Client: The target is bacterial 7,8-dihydroneopterin aldolase: MDAILIEGIQVPAALGVSAGERALRRPVRIDLELLRDLSASGRSDELDDTVDYAQVYETVAKVAGAREHRLVEALAERIVEALFENFPIDGVRVEIRKIAPVAGSLQHAGVRLQRSRPSRPRSGDPAASRPGDS

The starting minibinder is: SPVKRIISNLEELFVKFKKFAKKKGEPLTFNLFYDFVLNELMESLGLNISYSELDEFEANEPYIEKVFEELLSQ

Co-folded model of the target and the binder:
Amino acid sequence: MDAILIEGIQVPAALGVSAGERALRRPVRIDLELLRDLSASGRSDELDDTVDYAQVYETVAKVAGAREHRLVEALAERIVEALFENFPIDGVRVEIRKIAPVAGSLQHAGVRLQRSRPSRPRSGDPAASRPGDS
Amino acid sequence: SPVKRIISNLEELFVKFKKFAKKKGEPLTFNLFYDFVLNELMESLGLNISYSELDEFEANEPYIEKVFEELLSQ
């Protein structure tokens, strides 16, 4: 499967199990692979046929800044949900790393998720879409 | 640099940190203080820290820890 690579996204996020940690923002690094057949945009050379990298960045930044999360994988799930809602992609691989979570002892801690676009509900149920699950 | 400004102000930041930690019911740990100082730096930058600024901040971790231990012991 073809993929669009968007790597090195650095955004502020409020993450942590304790209330003190969640009251603080820290930088996280996010790497994305957006799974999508690129043959059409490759043939047409048309911007309307591809995924806008700046809009992806804005979507990720908005999700990371919208609320606090206890778990990095919860933030990752919210990002995946937003990407499927806003872009014509078939799947997402996302990696999120907290930078220097224990200075001098750990360089990173984080998660890597892979998700395929959810199947459409059965015919005749146009409002069956669900809010994203974590 | 913004990092040097934050690092030069660690005594005042420690006073603010103690109030923050008490308000949140958190212990006074170096890891939380480090996160508090990093958050203050990020706020001073409009939450938009560069890779080079973050590298500069992280290079000061041993000094921040030394200052934390000194101030905590007072």

Consultant: All structures and binding changes here are computational predictions, not laboratory measurements.

Client: The first design makes the swaps E26R, F36A, N39Q and I49W. Originally, E26 hydrogen-bonds to target S18, A19 and G20, F36 and N39 rest on target L24, and I49 meets target Q10 and P27. How does it fare?

Consultant: It is computed to be strongly unfavorable. No reliable binding pose emerges, so the damage cannot be traced to one swap.

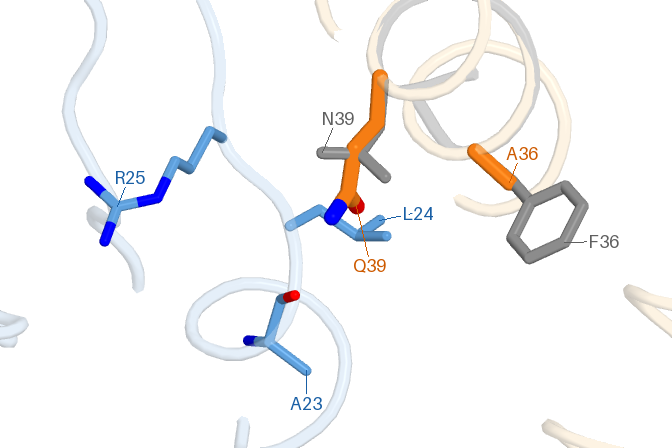
N39Q and F36A overlaid on the starting pose near target A23, L24 and R25, with old side chains gray, new ones orange and the target blue. Throughout, dashed lines are the polar contacts of just the one model drawn; some don't hold up in repeat predictions, and the text doesn't count them.

Client: What about E26G, M42F, Y51H and L54R? Besides E26's hydrogen bonds, this involves M42 on target P12, R26 and P27, Y51 on target G8, Q10 and R29, and L54 on target P27 and I99.

Consultant: That set is also computed to be very unfavorable, leaving the binder's placement uncertain. Putting a charge against nonpolar P27 and I99 may contribute.

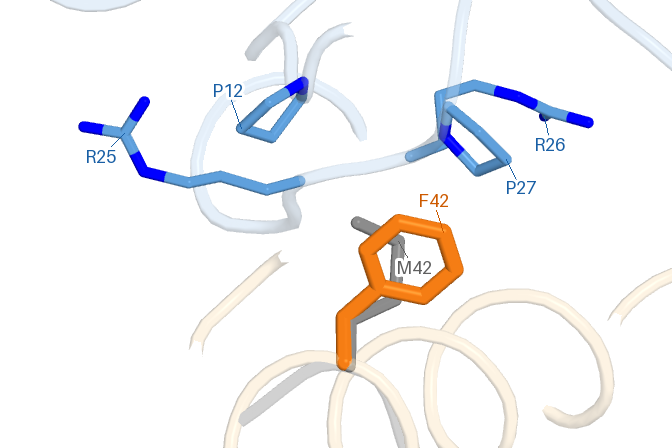
M42F overlaid on the starting pose near target P12, R25, R26 and P27.

Client: And E26T, F36V, N39Y and M42T, which replace residues touching target S18 to G20, L24 to P27, and P12?

Consultant: Again the result is computed to be heavily unfavorable, with no dependable pose. The three shorter, branched side chains may fail to reach their partners.

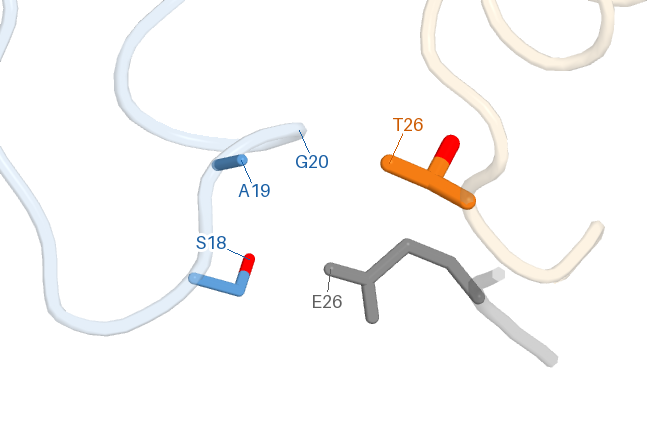
E26T beside target S18, A19 and G20.

Client: Next come F20Y, L32A, L54K and E61D. F20 covers target G20, A23 and L24, L32 grazes that area, L54 meets target P27 and I99, and E61 meets target A103 and G104.

Consultant: Together they are computed to be strongly unfavorable, and the binder cannot be placed reliably. A charge at binder position 54 is again a suspect, though it is never isolated.

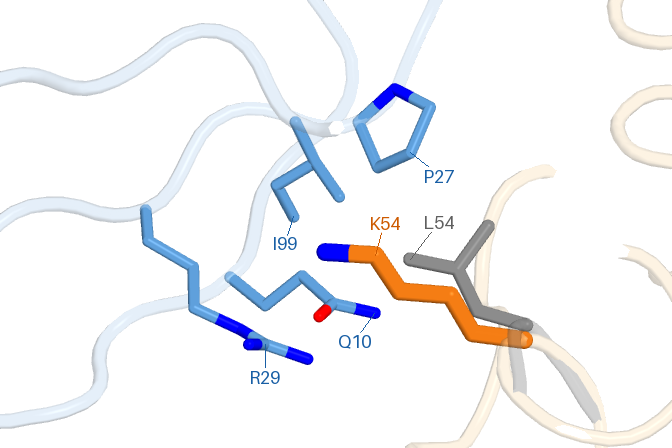
L54K overlaid on the starting pose near target Q10, P27, R29 and I99.

Client: How about D35W and L38Y in helix 2? D35 forms a salt bridge with target R26 but lies near the like-charged E21, while L38 touches target P27.

Consultant: The pair is computed to be neutral and is not kept. Both rings lie against target R26 and P27, with tryptophan also reaching L24 and P101. The added packing may just offset the lost salt bridge.

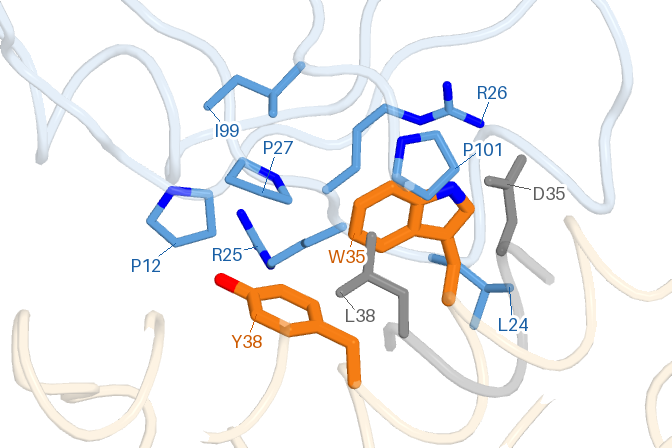
D35W and L38Y near target L24 to P27 and P101.

Client: What of L38D, L47Y, I49N and E61W? L38 and I49 touch target P27, L47 touches target P12 and R25, and E61 meets target A103 and G104.

Consultant: This design is computed to be sharply unfavorable and yields no trustworthy pose. Polar replacements may be poor partners for the nonpolar ring of P27.

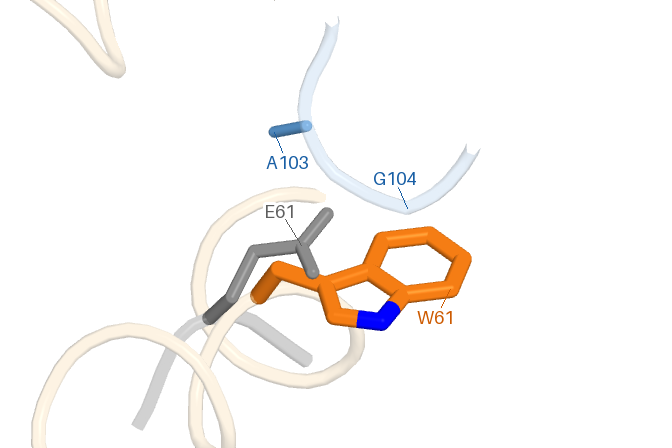
E61W beside target A103 and G104.

Client: Suppose E26R comes with only E58A? E26 hydrogen-bonds to target S18 through G20, while E58 just brushes target I99 and A100.

Consultant: Even this pair is computed to be strongly unfavorable, with no clear pose. I suspect E26R: glutamate can accept hydrogen bonds at the start of the target's helix, which arginine cannot mimic.

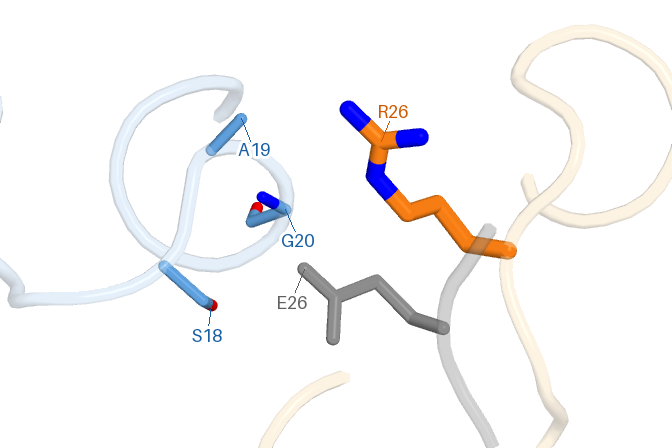
E26R beside target S18, A19 and G20.

Client: Then Y34H, F36M, L54Y and E58F? Y34 touches target A103, F36 touches target L24, L54 sits on target P27 and I99, and E58 skims target I99 and A100.

Consultant: They are computed to be unfavorable. The main contacts persist, tyrosine adds a hydrogen bond to I99's backbone, and phenylalanine rests on A100, so the contacts do not explain the decline.

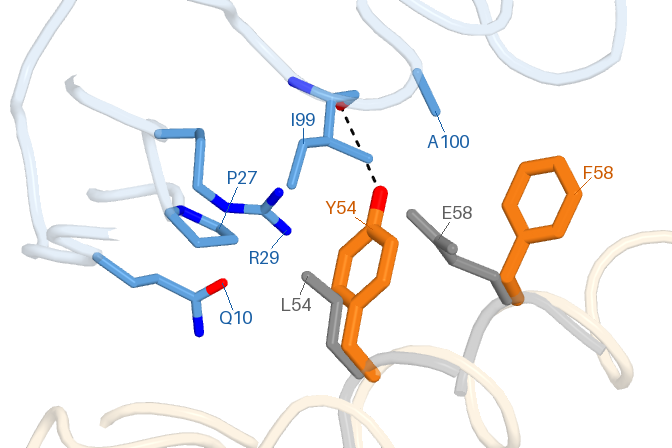
L54Y and E58F near target P27, I99 and A100.

Client: What does K24Y do alone? This helix 1 lysine touches target G20.

Consultant: It is computed to be favorable, and this becomes the working design. Tyrosine spans target A19, G20 and A23, whose small size probably lets a ring lie close against the helix.

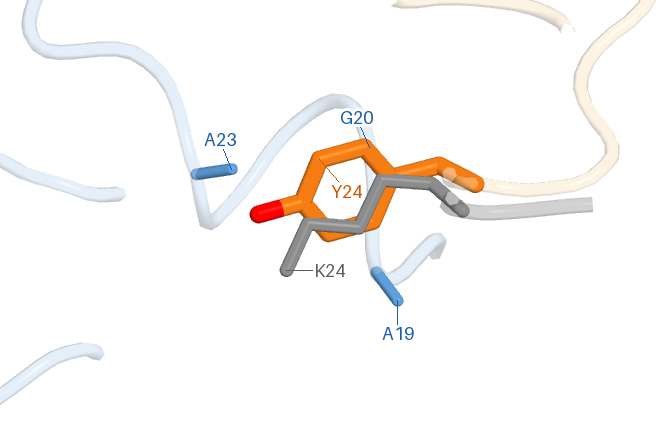
K24Y beside target A19, G20 and A23.

Client: On that background, what about S50D, at a loop serine that grazes target Q10?

Consultant: The swap is computed to be neutral, so serine stays. Aspartate likewise makes only glancing contact with Q10.

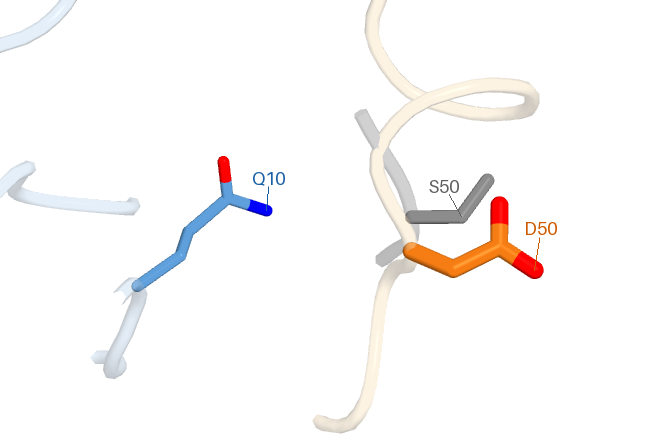
S50D beside target Q10.

Client: And I49A with E65R? I49's backbone hydrogen-bonds to target Q10, and E65 in helix 3 has no consistent partner.

Consultant: Computed to be favorable, both enter the working design. Alanine keeps the backbone bond and arginine brushes target V102, which binder F30 and N31 now contact too. That shift may help, but neither swap can be credited alone.

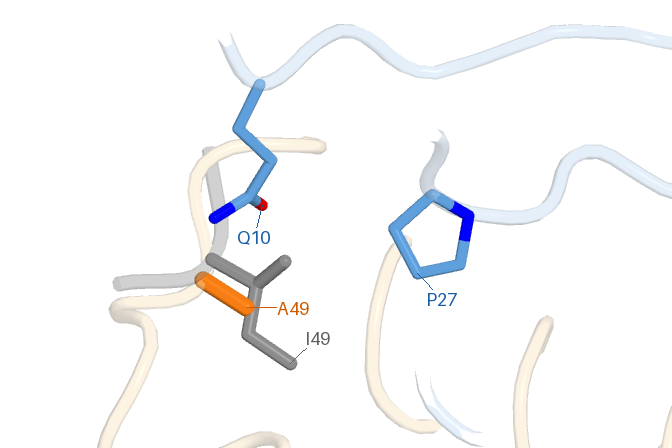
I49A near target Q10 and P27.

Client: What about E11R, in helix 1, where the glutamate makes no lasting target contact?

Consultant: Its effect is computed to be negligible, and it is left out. Arginine finds no steady partner either.

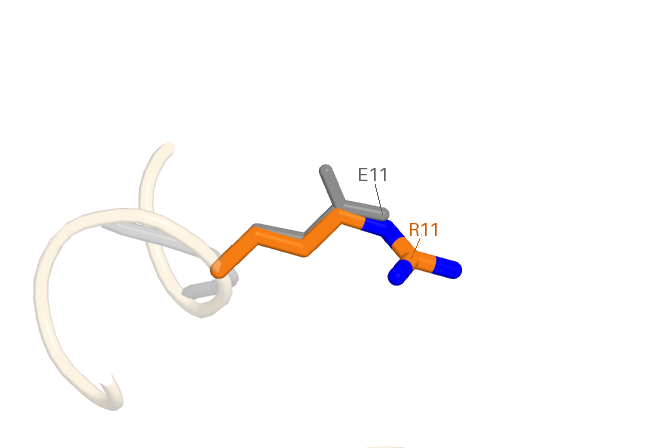
E11R, with no target residue close enough to draw.

Client: And E70K, at a similarly unengaged position in helix 3?

Consultant: This too is computed to be neutral and is dropped. Lysine stays off the interface, so the charge reversal probably matters little.

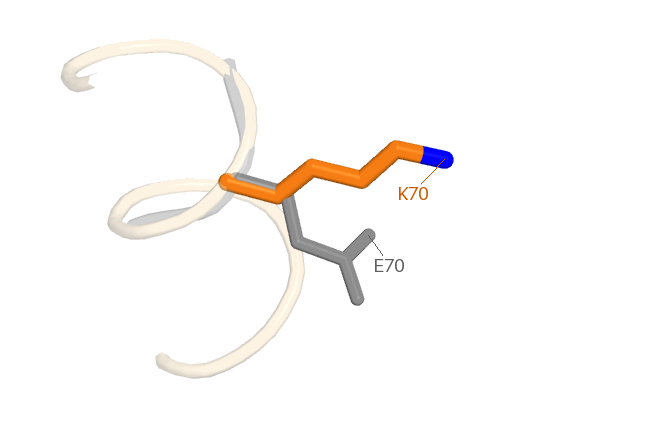
E70K, with no target residue close enough to draw.

Client: Next are F20V and R65T. F20 lies across target G20, A23 and L24, and R65 brushes target V102.

Consultant: The combination is computed to be unfavorable. Neither replacement holds contact with the target. Losing the broad phenylalanine ring seems the likelier cause, though the swaps are not separated.

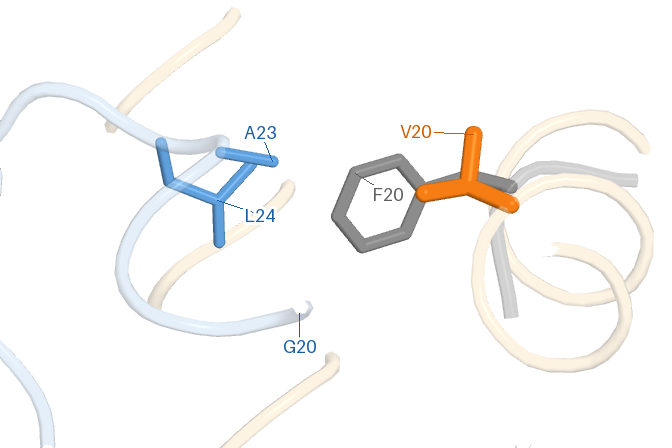
F20V near target G20, A23 and L24.

Client: How does F30N fare? That helix 2 phenylalanine leans on target V102.

Consultant: It is computed to be unfavorable. Asparagine makes no steady contact, suggesting this nonpolar target loop needs a larger, hydrophobic partner.

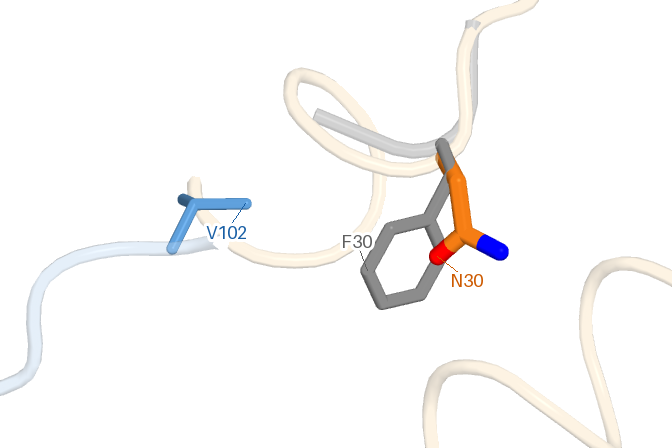
F30N beside target V102.

Client: What about Y24N, F36M, Y51T and L54T? Y24 covers target A19, G20 and A23, and F36 now just grazes target L24. Y51 and L54 together cover target G8, Q10, P27, R29 and I99.

Consultant: These are computed to be unfavorable. Asparagine retains only target G20, and binder T51 only target Q10. Binder T54 gains hydrogen bonds to Q10 and R29, apparently too little to repay the lost aromatic packing.

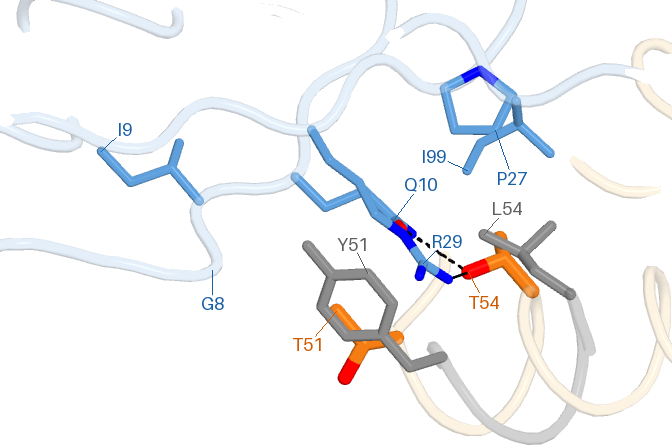
L54T and Y51T near target G8, Q10, P27, R29 and I99.

Client: And F36A alone, at that light contact with target L24?

Consultant: The swap is computed to be unfavorable. Alanine still grazes L24, so that contact offers no explanation. Perhaps the ring supports the binder's own fold.

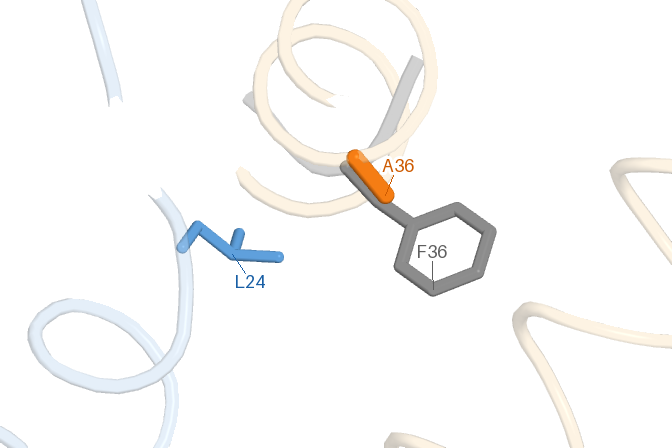
F36A beside target L24.

Client: What about E11R, L32M, A49I and E58M? E11 has no steady partner, L32 touches target E21, A49's backbone bonds to target Q10, and E58 now rests on target A100.

Consultant: This set is computed to be favorable and is kept. Binder M58 settles on target I99, M32 skims target E21 and L24, and the restored I49 keeps the backbone bond. Binder N31 gains hydrogen bonds to the backbone of target P101 and A103. Methionine plausibly suits nonpolar I99, but only E11R has been isolated, and alone it is neutral.

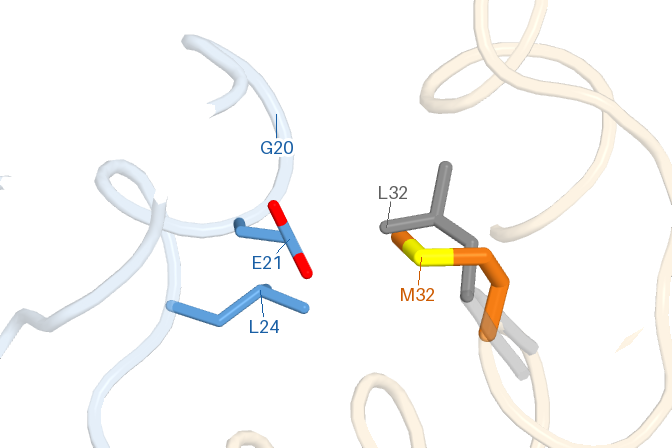
L32M near target G20, E21 and L24.

Client: Which design is best overall?

Consultant: That last one, which carries E11R, K24Y, L32M, E58M and E65R. It is computed to be far more favorable than the start, with a confidently predicted interface: SPVKRIISNLRELFVKFKKFAKKYGEPLTFNMFYDFVLNELMESLGLNISYSELDEFMANEPYIRKVFEELLSQ

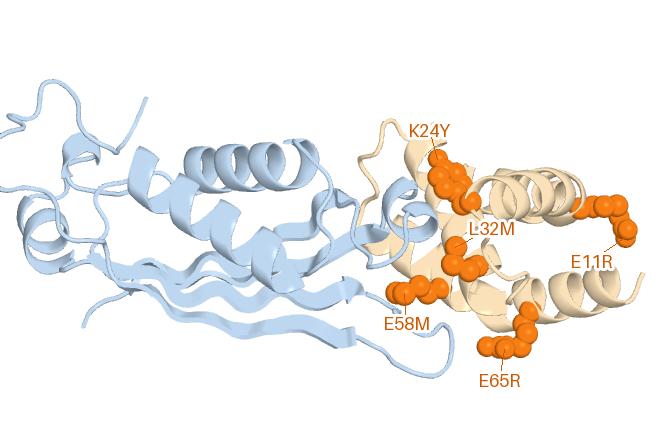
The final complex, with the target pale blue, the binder pale orange and side chains that differ from the start as orange spheres.

Client: So what does this target want from a binder?

Consultant: The predictions favor aromatic rings at binder positions 20 and 24 over the target's small G20 and A23, with binder E26 hydrogen-bonding to target S18 and G20. They favor nonpolar side chains at binder 38, 42, 47, 54 and probably 58 around target P12, P27 and I99, and phenylalanine at 30, facing the target's V102 and A103 loop, and at 36.

Binder N31, N39, Y51 and R65 hydrogen-bond to the target's backbone, and D35 pairs with target R26. Binder position 49 bonds to target Q10 through its own backbone, as either alanine or isoleucine.

The predictions argue against shrinking F30 or F36. Less certainly, because those swaps come in groups, they also argue against replacing E26, putting a positive charge at 54, or removing the rings at 20, 24 and 51.